# Substitutions in a minibinder against Streptomyces peptidase M23

The target is peptidase M23 from Streptomyces, possibly a single domain of it.

Target sequence: MGAALGAFAATGLLMAAPASASSDPVASCRNLTFNGQCLVLYYNSGLGGSSLTYEGTTSVADMAGDKFLTSGSGQGQYVKNNAASAKNMTSQGFWVSIYFNSYQDGPCDTIAPNKSTSQLRNTYNENASAHSGKGSGCYVFN

Starting binder sequence: MNIKQVIRSLRVTDGMKTKKVEDLSDEELEKVGRVFYEANKEILGVSLEEFMALMKEEREILKKQ

Folding the sequences together gives this model.
């Protein structure tokens, strides 16, 4: 006895989301087989320092507000415009592209499946957005 | 390639908010799906029309869970 009333409760999304249902960026790549891909951004060159992971086949319109989570240099600092190196982990063969501007705009770097770069080129400390797949006109790390 | 699994693994991050496909509005789904398709079409093995139809279908399936 509550079929019609259930629809009104859906607006409760104003509440804080449960932490356990997080799809937010994470400290480490989890369940790569299911998620298909992880983009790991590092504060220092050489895959060093603190890192943040975007799980899944990803579309990151704006990295603003995301912080480096793992222990090490740069922990707690904002990821946007502060990543020096990156790793593309994938179980499904996805490339990844990282962009200078938000909304996948401007100079970019593309990283081949399961490759990494010890130093980003076009987006070194100028990273703002990303997506799974190749970008147009990017510098290519393969 | 398992396109349904690819769609289920999609993550859309804008600032501190990350959404899964079941959380996307119709407008977001169209925009995100088209960008994703264009960047990955060489390995997806389906047409844009097929991909977008699968995106919509999976969203509805996942909302029922």

All structures and binding outcomes here are computed predictions, not laboratory measurements.

## Helix 1 and strand 1

In silico, Q5V/R8H should lower affinity for the target. In the starting binder, which serves as the reference, Q5 on helix 1 hydrogen-bonds to the backbone of target T33. Valine lacks a polar group and only grazes target F34 and Q92. Binder position 8 has no stable contact as either residue, and the two effects cannot be separated.

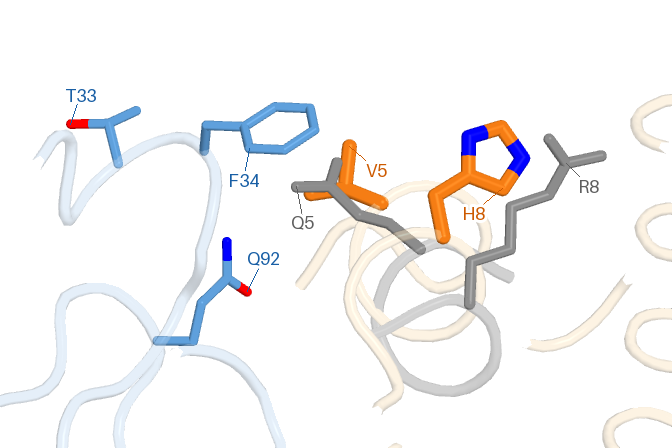
Q5V/R8H near target T33, F34 and Q92, with old side chains in gray, new ones in orange and target residues in blue. In every panel, a dashed line is a polar contact in that particular model; a bond that most other predictions lack is treated as absent in the text.

Q5E/T13G is predicted to be a large loss for binding, and the variant cannot be placed reliably on the target. Besides Q5, it replaces T13 on binder strand 1, which pairs with the backbone of target S59 and A61 and packs against V60. Glycine removes that packing side chain and may loosen the strand, though the new charge at position 5 could also contribute.

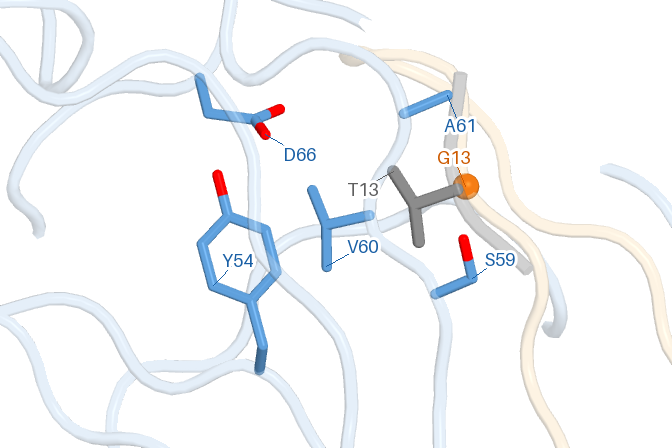
T13G beside target Y54, S59, V60 and A61.

After D14N/D23E, the modelled interface is plausibly more stable. Binder D14 rests against target A61, close to the like charge of target D62. Asparagine keeps the packing without the charge, which probably relieves repulsion. Binder E23, in a loop, adds only glancing contact with target S20, A21 and S22. This variant becomes the reference.

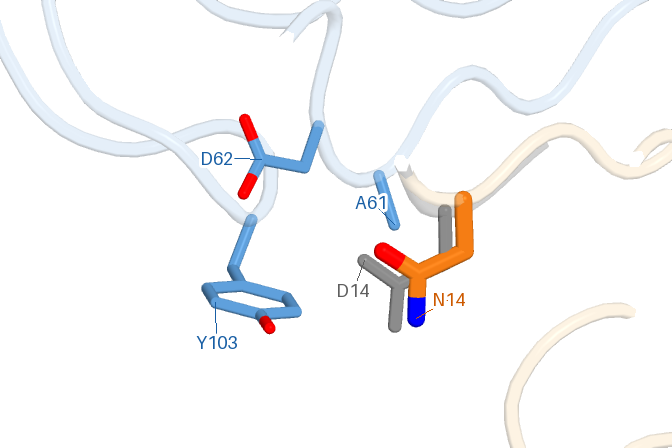
D14N beside target A61, D62 and Y103.

## Helix 2 and the two strands

As far as predicted binding goes, E23D/N40V is strongly detrimental, and no dependable pose emerges. Position 23 merely returns to its starting residue, so suspicion falls on N40. This helix 2 residue packs against target F94 and hydrogen-bonds to the backbone of target S132 and G133. A valine side chain cannot form those bonds.

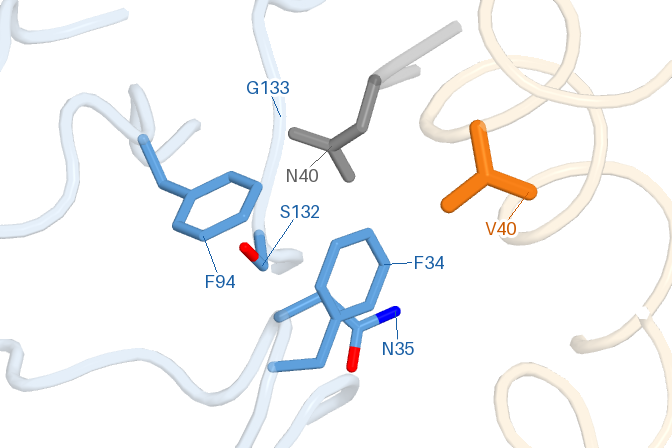
N40V near target F94, S132 and G133.

For T18P/E42L, the computed effect on binding is highly unfavorable. T18, on binder strand 2, hydrogen-bonds with target S22 and S23 and packs against the latter, while E42 on helix 2 forms a salt bridge with target K134. Neither replacement keeps a stable contact. Proline has no backbone NH to donate and tends to disrupt strands, and leucine has no charge to pair with lysine.

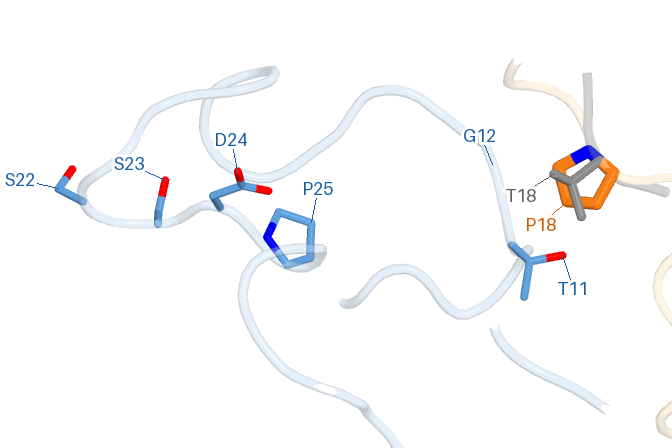
T18P near target S22, S23, D24 and P25.

According to the prediction, the R11L/T18L variant binds far worse than the reference. Binder R11 hydrogen-bonds to target N35 and pairs with the backbone of target T57 and S59. L11 holds none of these contacts, and L18 only brushes target S20. The binder shifts, and its V6 and S9 lose their hydrogen bonds to target T57, although its N40 gains packing against target S132. Removing polar anchors from both strands appears to undo the backbone pairing as well.

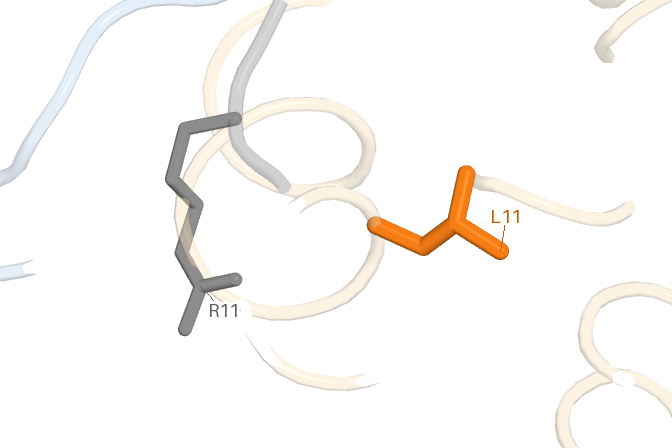
R11L, with the old binder laid onto the new pose and no target residue close enough to be drawn.

## Around target F34 and F94

In silico, S9H/I43Q should sharply lower affinity. S9, at the end of binder helix 1, hydrogen-bonds to target N35 and T57. Histidine keeps the backbone pairing with T57 and reaches target F34, but gives up serine's other bonds, and binder R11 loses its bond to target N35. On helix 2, Q43 still packs against target F94 and adds bonds to the backbone of target Q92 and G93. Bulk at position 9 or a polar group beside the aromatic ring may outweigh those additions.

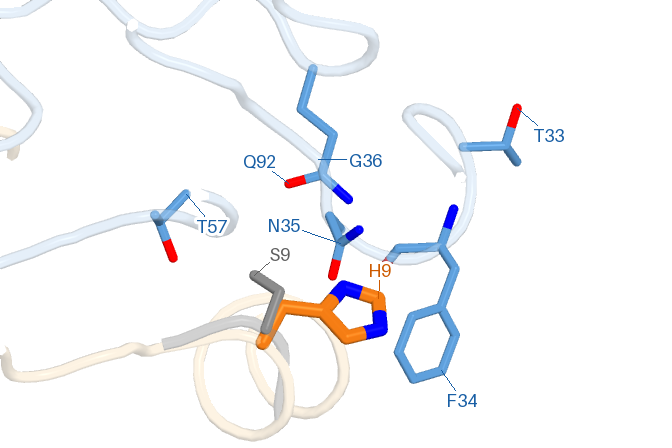
S9H among target F34, N35 and T57.

M1I/Q5M makes little difference to predicted binding, and the reference stands. Isoleucine packs against target F94 as the binder's M1 does. M5 gives up the hydrogen bond that Q5 makes in this reference, to the backbone of target F34. Elsewhere, binder L10 gains a backbone bond to target T57 and binder E42 loses its salt bridge. The Q5 bond thus seems replaceable, and its loss alone may not explain the Q5V/R8H result.

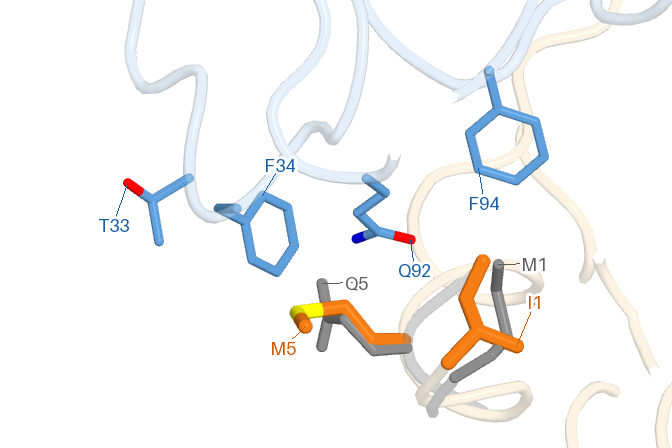
M1I/Q5M near target T33, F34, Q92 and F94.

## The strands and adjoining loops

After V12K/N14F, the modelled interface is plausibly much less stable, and the binder's placement is uncertain. Both sites lie on strand 1, where V12 lightly touches target S59 and N14 packs against target A61. Lysine may support the strand less well than valine, or phenylalanine may be too bulky near A61. The contacts cannot decide between these readings.

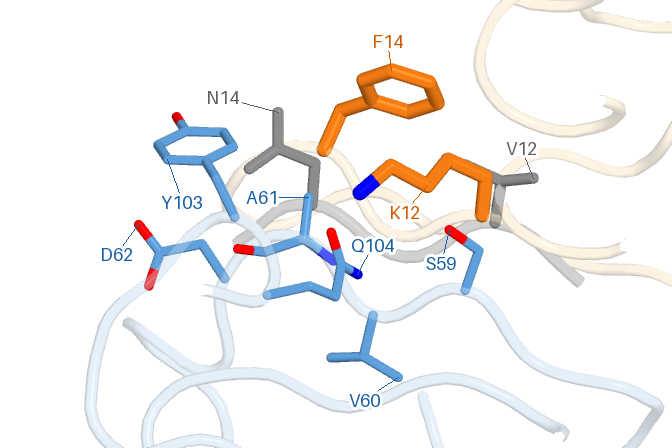
V12K/N14F, laid onto the reference pose, near target S59, V60, A61 and D62.

For predicted binding, K19Y/E23S is detrimental. Binder K19, on strand 2, loses its faint contact with target S22, and serine at binder position 23 trades glancing contact with target S20 to S22 for a brush with target M15. These small changes explain little, but binder V6 also loses its backbone bond to target T57.

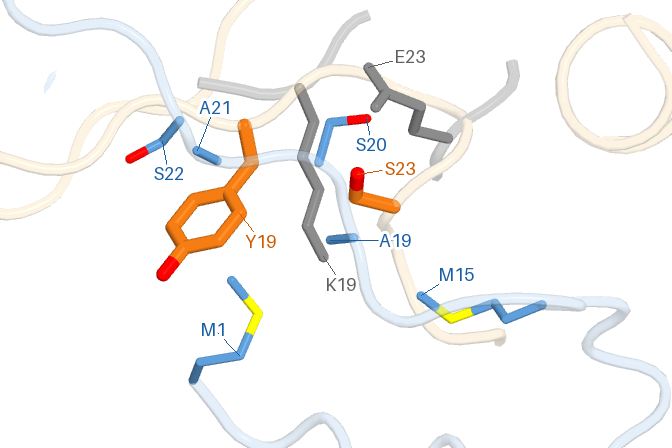
K19Y/E23S near target M15, S20, A21 and S22.

The computed verdict on M16E/N40L is highly unfavorable, with no reliable pose. Binder M16, in the loop between the strands, packs against target G65, and glutamate would bring a negative charge toward target D62 and D66. Leucine, like valine, cannot supply the side-chain hydrogen bonds of binder N40. Two poor results with nonpolar residues there suggest that the amide matters, though each includes a second substitution.

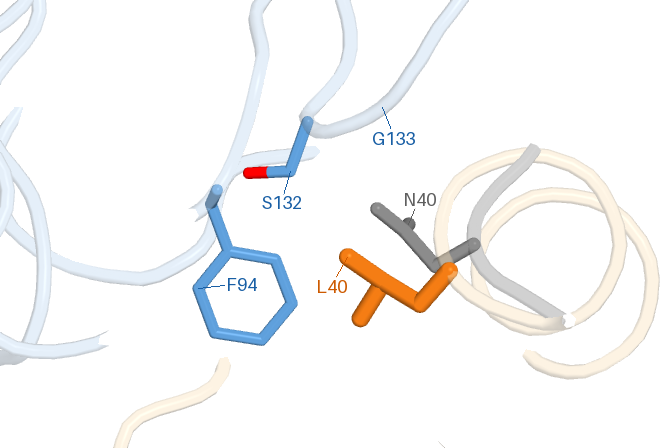
N40L, laid onto the reference pose, near target F94, S132 and G133.

## Helix 2 and the loop between the strands

According to the prediction, the I3V/I43L variant binds better than the reference, which it replaces. Binder position 3 has no stable target contact before or after, and L43 packs against target F94 as isoleucine does. Leucine may fit the ring or the helix better, but the contacts do not explain the gain. The salt bridge from binder E42 to target K134 disappears, suggesting that it is dispensable.

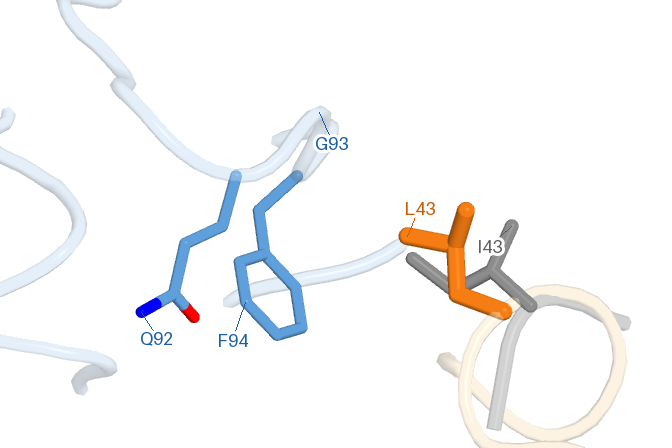
I43L beside target Q92, G93 and F94.

In silico, M16G/V35L should raise affinity. G16 exchanges methionine's packing against target G65 for a backbone hydrogen bond with target A64, perhaps because glycine lets the loop bend more freely. On helix 2, V35 has no stable contact, whereas the longer leucine reaches target Q104. Either change could account for the gain, and both are carried into the new reference.

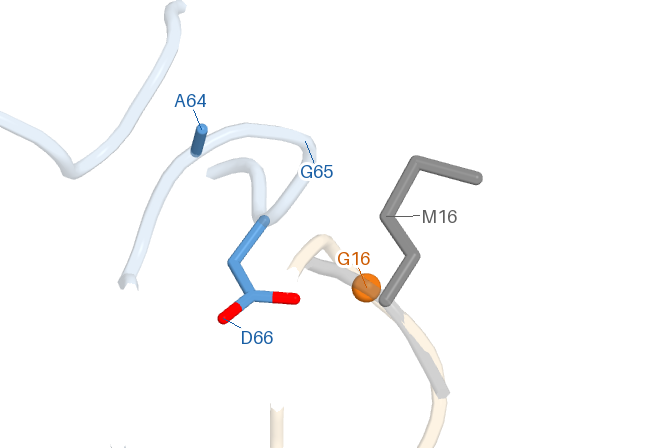
M16G beside target A64, G65 and D66.

N14D/L35V is a predicted loss for binding. It restores two starting residues: D14 again puts a negative charge near target D62, and V35 loses the packing against target Q104, only skimming target H131. The result agrees with the earlier gains involving these positions, without isolating either.

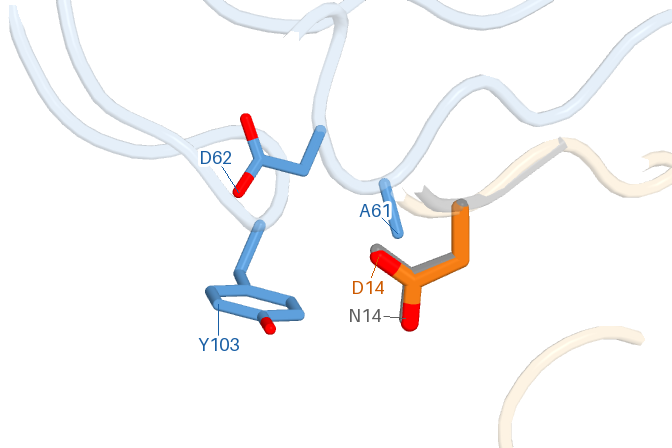
N14D beside target A61, D62 and Y103.

## Contacts near target T57 and S23

After L10F/T18I, the modelled interface is plausibly less stable. F10, on binder strand 1, packs against target T57, which leucine only grazes. I18 extends threonine's packing from target S23 and D24 to P25, and binder L35 gains contact with target H131. Isoleucine has no hydroxyl, however, and the hydrogen bond to the backbone of target S23 is gone. The extra packing apparently does not compensate.

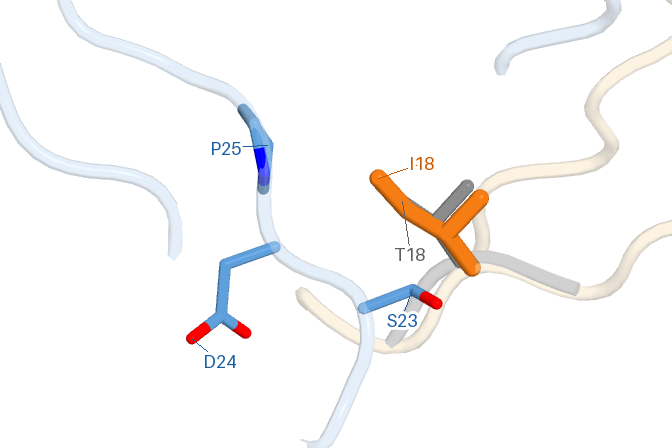
T18I beside target S23, D24 and P25.

In terms of predicted binding, S9K/T18S is detrimental. Binder K9 keeps the backbone pairing with target T57 and reaches target T33 and F34, but lacks serine's hydrogen bond to target N35. S18 preserves the bond to target S23 yet no longer packs against target D24, probably for want of threonine's methyl group. Binder Q5 and G16 also lose their hydrogen bonds. A new bond from binder R11 to target T58 and the return of the E42 salt bridge do not offset these changes.

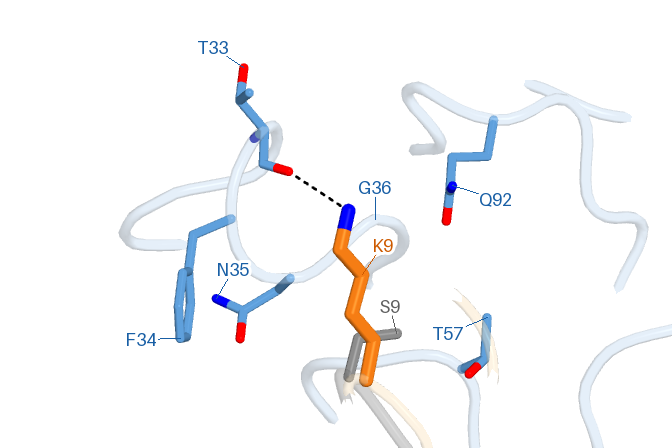
S9K among target T33, F34, N35 and T57.

## The whole complex

The best design carries I3V/D14N/M16G/D23E/V35L/I43L. It is predicted to bind far better than the starting binder, and its interface is modelled with confidence.

Final binder sequence: MNVKQVIRSLRVTNGGKTKKVEELSDEELEKVGRLFYEANKELLGVSLEEFMALMKEEREILKKQ

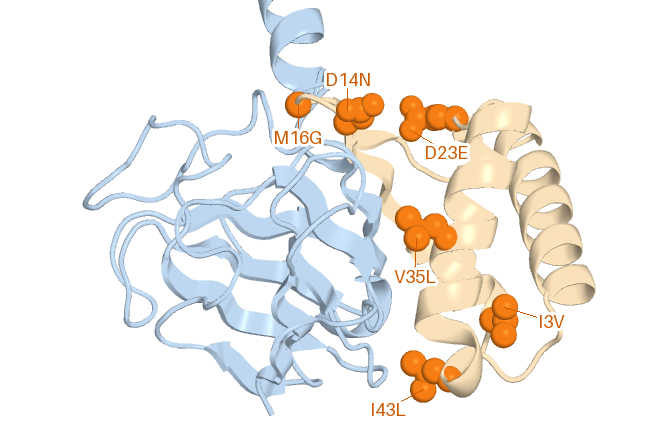
The final complex, with the target in pale blue, the binder in pale orange and side chains that differ from the start as orange spheres.

## What the target wants

The predictions favor a binder that pairs its backbone with the target from T57 to A64, through binder S9, R11, T13, G15 and G16. The preferred side chains are a small hydroxyl at position 9, arginine at 11 to reach target N35, threonine at 13 against target Y54 and V60, and a compact, uncharged residue at 14 near target D62. Glycine suits the loop at 16. At 18, threonine offers both a hydrogen bond to target S23 and packing against target D24.

Around target F94, the predictions favor hydrophobic residues at binder positions 1, 6, 36 and 43, together with N40, whose amide can bond to the backbone of target S132 and G133. Leucine at binder position 35 adds packing against target Q104. The Q5 hydrogen bond and the E42 salt bridge appear less important.

The models disfavor negative charge near target D62, bulky residues at binder positions 9 and 14, glycine or proline within the strands, and nonpolar replacements for R11, T18 or N40. Because every variant combines two substitutions, each of these preferences is an inference.